# Tuning a minibinder against a Nocardiopsis protein

The starting design was a 69-residue minibinder set against a putative nucleic acid-binding protein from Nocardiopsis.

Starting design: GPADRAADRMAPEVENGTIGLRVPVPDAPEPEYLIFPLPDDLADDEDRLEEIARALFAAVGLDFDEYAA

Target: MRAAWIRTVPTDSLEFLHAFGVWSTRMSLKDDHNIGETMLCAYAELQGGTLVMDDRDARKTAERYGLPVCGTMRLVADACSRGDYTLAGASTLADTLRESGMRLPFAKGGFETWARAKKLLG

A model of the two together, with the target as the first chain:
């Protein structure tokens, strides 16, 4: 049983299966490595949205074929720059995401140093 | 069905074990969404999924509880 805020979207339409096939070729999908990213690219092409991707190859492929893409920690750094999120909160979020299996371009405790080096904190 | 009406508030979850989270962008001049792919092994860990979703909504300035109802 899933929480009430989780919804599923059927992916068995011919339109989606066609888009998934096209994106599988674009991603050079061989195993299950990027199947999630491939499915979300197909979804975003049909339904819109900006993909938040941290896998470099998947992100570059999505950008090459015209989908809007950004990185997770860039998005968080932009929020800090606007004053909508704190640096301490961003560091905690990064730790939470890393514990859930997300690979990040900095070590534990390194968010602020990384964001300043990328000139994201304005 | 194939309509994405439920996805207007939350990211679609793909039945093949792929999980995505759809987060609205506040104050966008046109409706805009961010789509986060989430690890497949979180499909049965609703507490961890909620923790991550709450944090991502907060990062974009949204109150997750408005969307979780």

All structures and changes in binding came from computation, not experiment.

The binder's third strand paired with the target backbone at Thr50 and Val52. Its second helix lay against target Tyr85, Leu93, Thr96 and Leu97, and several of its side chains gathered around target Trp5. Each candidate made one substitution in the working design, the best variant up to that point, and was compared with it.

## A59V

Binder Ala59, in the second helix, rested against target Tyr85. With valine there, the candidate scored above the starting design and became the working design.

Val59 kept that contact and also reached target Val76, although binder Leu34 lost touch with target Leu75. The two added methyl groups probably filled spare room in a hydrophobic patch.

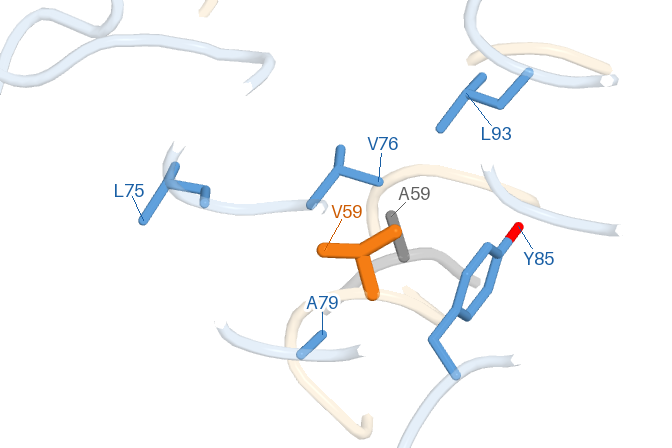
A59V is shown with target Leu75, Val76, Ala79, Tyr85 and Leu93, with the old side chain gray, the new one orange and target residues blue. In every panel, a dashed line is a polar contact in that particular model; the text goes by what most predictions agree on, which may be fewer bonds.

## F64G

In the binder's third helix, Phe64 lay against target Trp5. Replacing it with glycine gave a candidate that scored far below the working design, so phenylalanine stayed.

No reliable pose was predicted, leaving no contacts to inspect. Glycine removes the aromatic ring and tends to destabilize helices, and either effect could have contributed.

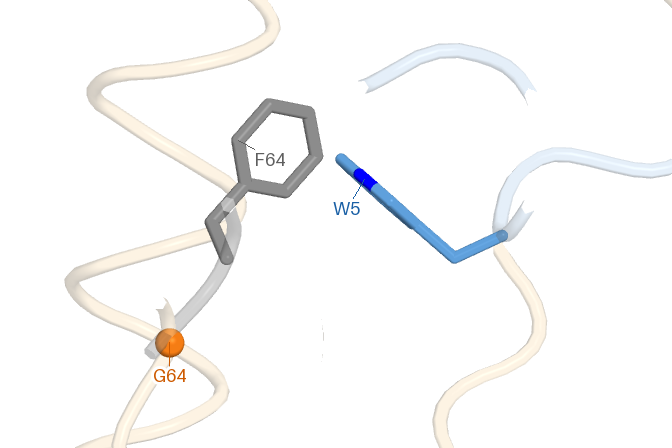
F64G is shown beside target Trp5.

## A43E

Ala43, in the binder's first helix, had no consistent contact with the target. Glutamate scored about level with it and was not kept.

Glu43 found no steady partner either, while binder Pro37 lost contact with target Met53. The added charge probably faced solvent, where it mattered little.

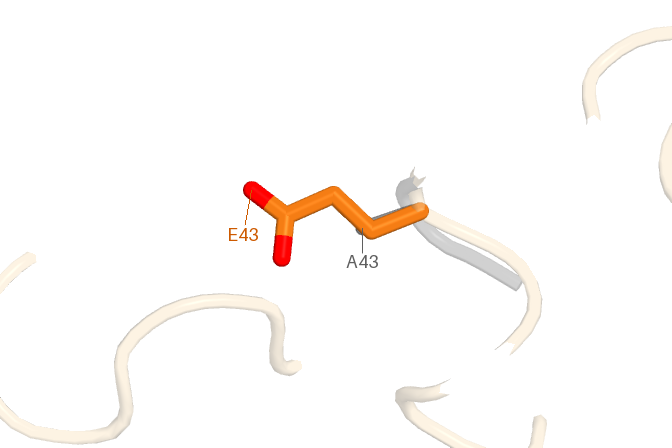
A43E is shown with no target residue near enough to draw.

## I52K

Lysine next replaced binder Ile52, which sat in the second helix against target Thr96 and Leu97. This candidate scored below the working design and was set aside.

Lys52 lay against target Ser100 and Met102 instead, and the pose shifted. The binder gained contacts with target Val9 and Met39 but lost some with Gly36 and Leu40. A charged group was probably a poor match for the largely nonpolar surface that isoleucine had covered.

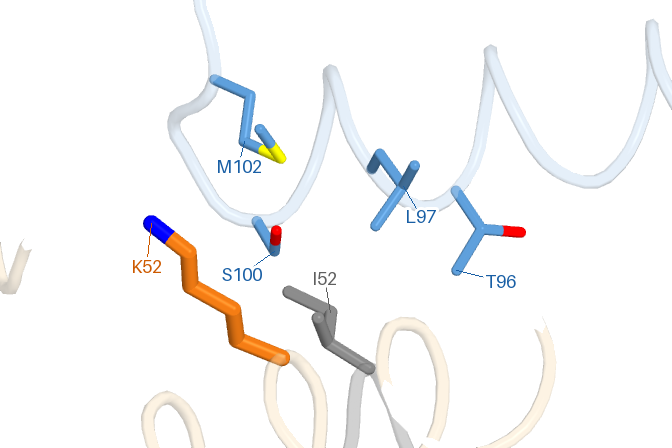
I52K is shown with target Thr96, Leu97, Ser100 and Met102.

## P12V

Pro12, in the binder's first strand, touched target Ile6. The valine candidate scored above the working design, and P12V was carried forward alongside A59V.

Val12 met target Val9 and Tyr43, while binder Met10 and Ala11 gained backbone hydrogen bonds to target Trp5. Proline restricts the backbone and lacks an amide hydrogen, so replacing it probably let this stretch pair more readily with the target.

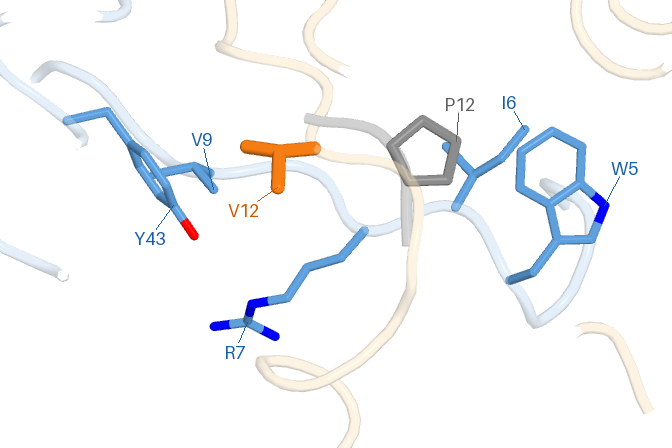
P12V is shown among target Trp5, Ile6, Arg7, Val9 and Tyr43.

## M10V

Binder Met10, a loop residue, leaned on target Trp5 and shared a backbone hydrogen bond with it. Valine scored about the same, and the working design retained methionine.

Val10 still touched the tryptophan, but the hydrogen bond disappeared, as did the contact between binder Leu49 and target Ile6. A shorter hydrophobic side chain apparently sufficed.

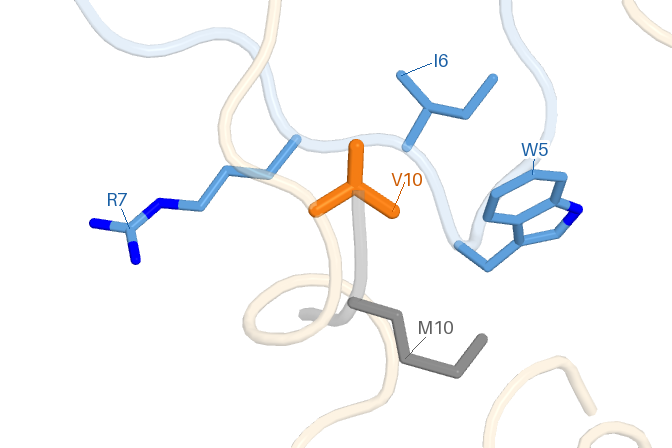
M10V is shown with target Trp5, Ile6 and Arg7, with the old binder laid onto the new pose.

## A55I

Ala55, in the binder's second helix, contacted target Leu93. Enlarging it to isoleucine gave a candidate on a par with the working design, so alanine remained.

Ile55 spanned target Leu93, Thr96 and Leu97, and its helix neighbors gained contacts too. However, binder Phe36 lost target Thr72, and binder Pro39 and Leu42 lost target Ser100. The gains and losses may have canceled out.

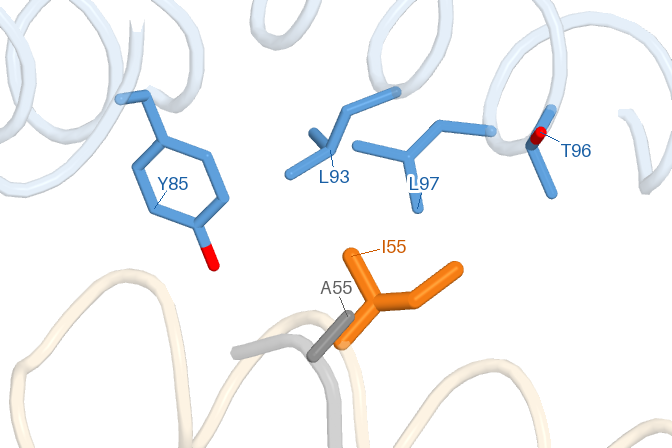
A55I is shown with target Tyr85, Leu93, Thr96 and Leu97.

## E13S

Binder Glu13, in the first strand, formed a salt bridge with target Arg2, a hydrogen bond with Thr8 and backbone hydrogen bonds with Arg7 and Val9. Serine scored roughly even with it and was not adopted.

Of those interactions, Ser13 kept only the backbone bonds. This suggested that strand pairing mattered more here than the side chain's charge.

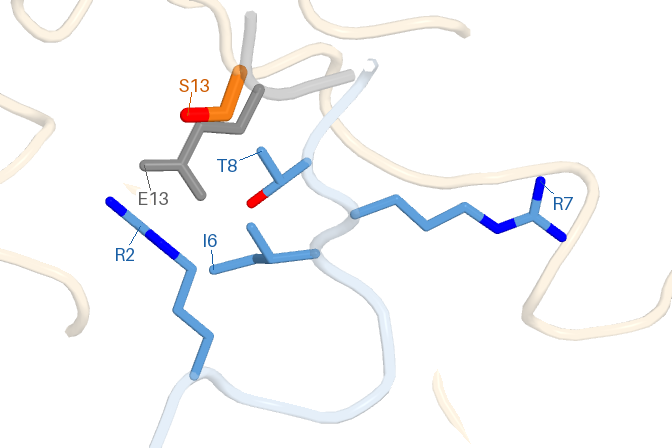
E13S is shown with target Arg2, Ile6, Arg7 and Thr8.

## A43Q

By this stage, binder Ala43 in the first helix made a backbone hydrogen bond to target Arg2. A glutamine candidate scored about level with the working design, which stayed unchanged.

Gln43 had no lasting target contact. Elsewhere, binder Asp8 gained a salt bridge with target Arg7, while hydrogen bonds to target Trp5 and Thr8 were lost. As with glutamate, the side chain at this position seemed to matter little.

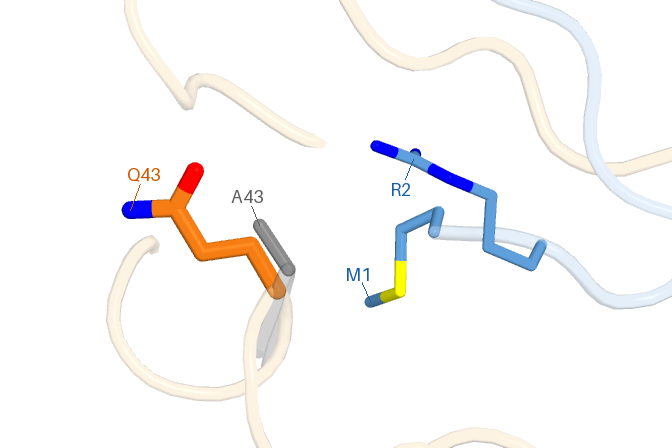
A43Q is shown near target Met1 and Arg2.

## I52Y

Binder Ile52, still against target Thr96 and Leu97, was changed to tyrosine. The two versions scored about alike, and isoleucine was retained.

Tyr52 covered target Leu93 and Leu97, with a mix of gains and losses elsewhere. Taken with the lysine result, this suggested that the site could accept a different shape as long as it offered a broad, uncharged surface.

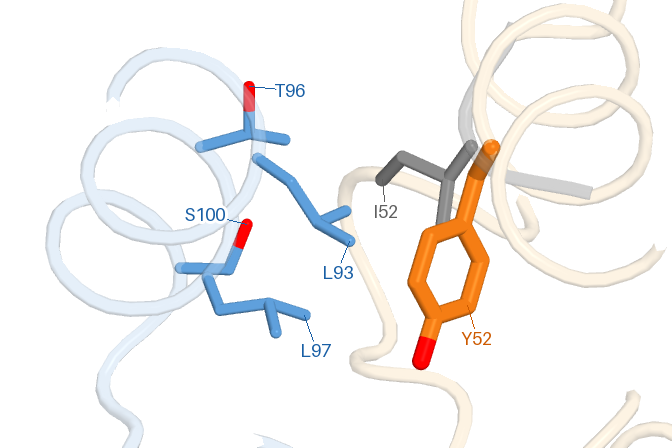
I52Y is shown with target Leu93, Thr96, Leu97 and Ser100.

## L38K

Leu38, in the loop after the binder's third strand, only grazed target Leu97 and Met102. With lysine in its place, the candidate scored below the working design and was dropped.

Lys38 formed a salt bridge with target Glu37, but binder Ile35 lost contact with target Leu40 and Ala44. The new charge pair probably could not repay the disturbed packing, and leucine may also have supported the binder's own fold.

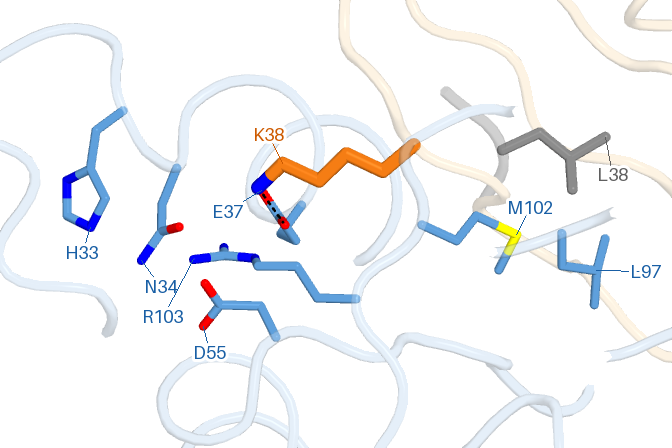
L38K is shown with nearby target residues including Glu37, Leu97 and Met102.

## A7Y

Binder Ala7 lay in a loop without a steady target partner. Tyrosine scored much the same and was not carried forward.

The ring merely brushed target Ala4 and Ile6, and binder Ile35 lost contact with target Leu40. Extra bulk at this edge probably buried too little surface to help.

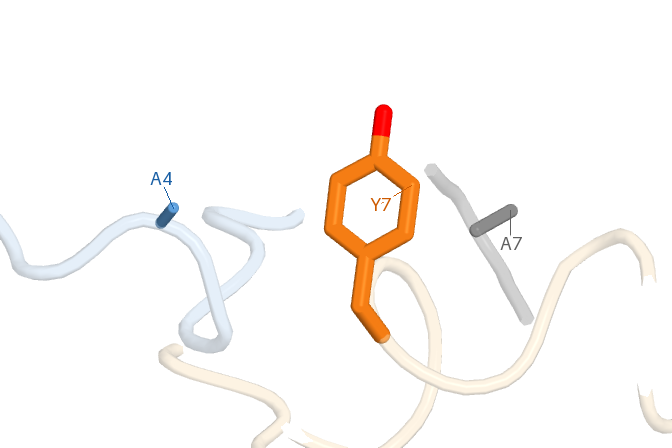
A7Y is shown near target Ala4, with the old binder laid onto the new pose.

## P39L

Pro39, in a binder loop, nestled against target Ser100, Gly101 and Met102. The leucine candidate scored below the working design, so proline stayed.

Leu39 kept the first two contacts but lost target Met102. Unlike the proline at binder position 12, this one may have held the backbone in a useful shape.

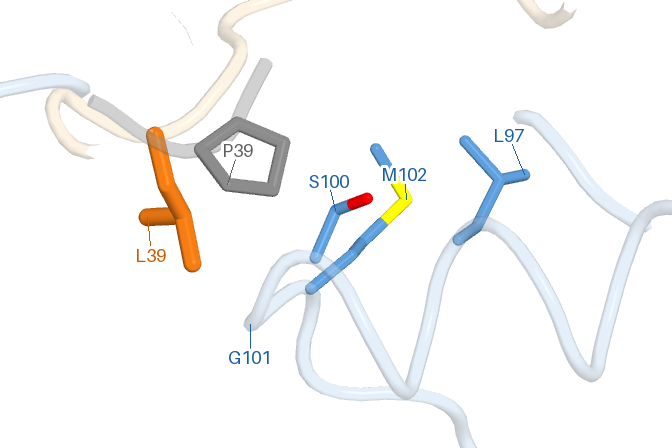
P39L is shown with target Leu97, Ser100, Gly101 and Met102.

## L21F

From the binder's second strand, Leu21 made only glancing contact with target Trp5. Phenylalanine scored below leucine and was not kept.

Phe21 made fuller contact with the tryptophan, but binder Leu49 lost target Trp5 and Ile6, and binder Glu13 lost its hydrogen bond to target Thr8. The larger ring probably crowded an already occupied site.

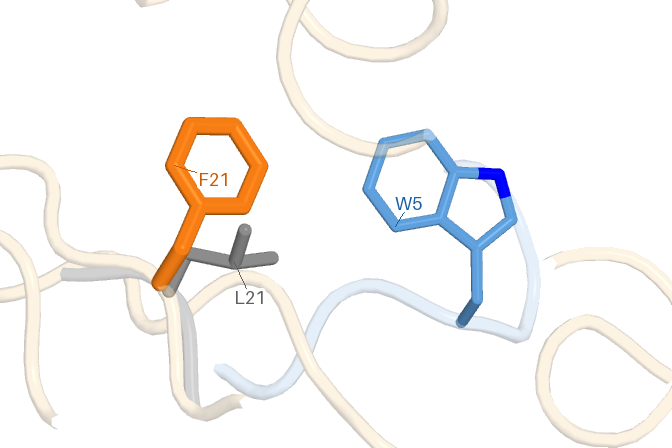
L21F is shown beside target Trp5.

## P37R

Binder Pro37, in the third strand, touched target Leu40 and Met53. With arginine there, the candidate scored far above the working design and replaced it.

Arg37 kept both contacts, reached target Gly36 and Glu37, and formed a salt bridge with that glutamate. Its backbone also hydrogen-bonded to that of target Val52. The predicted gain probably combined extended strand pairing with complementary charge, although this substitution could not separate the two.

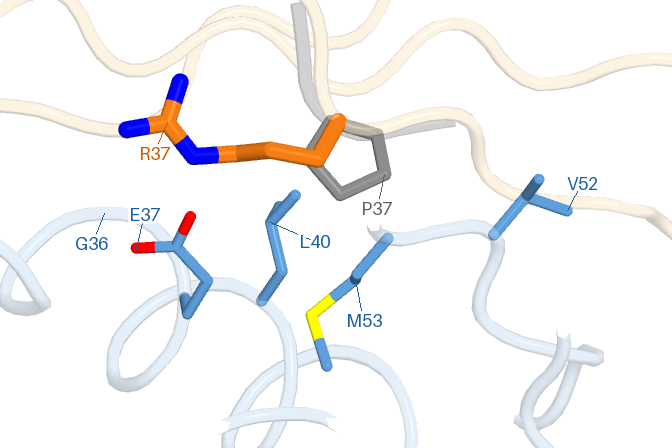
P37R is shown with target Gly36, Glu37, Leu40, Val52 and Met53.

## L34Y

Leu34, also in the binder's third strand, lay across target Thr50, Val52 and Leu75. The tyrosine candidate scored about even with the working design, and leucine remained.

Tyr34 touched the same residues, so the ring apparently did leucine's job without adding to it.

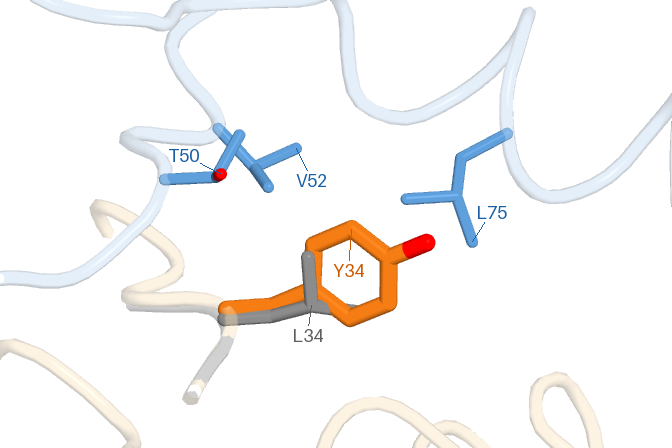
L34Y is shown with target Thr50, Val52 and Leu75.

## P12V/P37R/A59V

The best design overall carried P12V/P37R/A59V. It scored far above the starting design, and its interface was predicted with confidence.

Final design: GPADRAADRMAVEVENGTIGLRVPVPDAPEPEYLIFRLPDDLADDEDRLEEIARALFAVVGLDFDEYAA

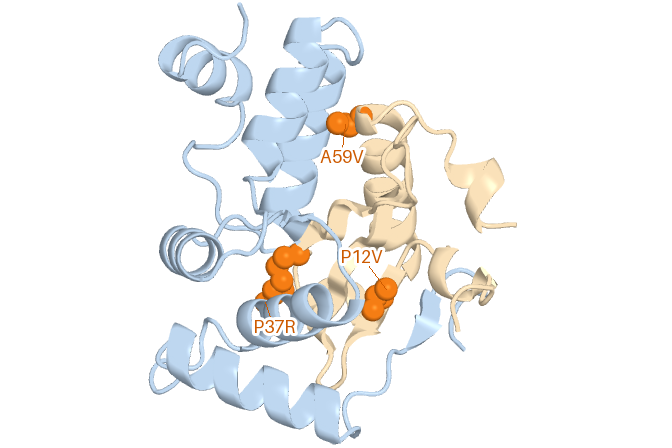
The whole final complex is shown with the target pale blue, the binder pale orange and the side chains of P12V/P37R/A59V as orange spheres.

## What the predictions favored

The predictions favored two binder strands free to pair with the target backbone: positions 11 and 13 with target Arg7 and Val9, and positions 33, 35 and 37 with target Thr50 and Val52. Valine was preferred to proline at binder position 12, as was arginine at 37, within reach of target Glu37.

Hydrophobic side chains carried much of the remaining modelled interface. Binder Ile35 lay against target Leu40, Tyr43 and Ala44, while binder Val59 suited the patch at target Val76 and Tyr85. Binder position 52 accepted isoleucine or tyrosine. Around target Trp5, the favored arrangement kept binder Phe64 and the modestly sized Leu21.

In the binder, the predictions argued against glycine at 64, lysine at 38 or 52, phenylalanine at 21 and leucine in place of the loop proline at 39. The substitutions tried at 7, 10, 13, 34, 43 and 55 made little difference. A new contact alone did not ensure stronger predicted binding, especially when neighboring packing was lost.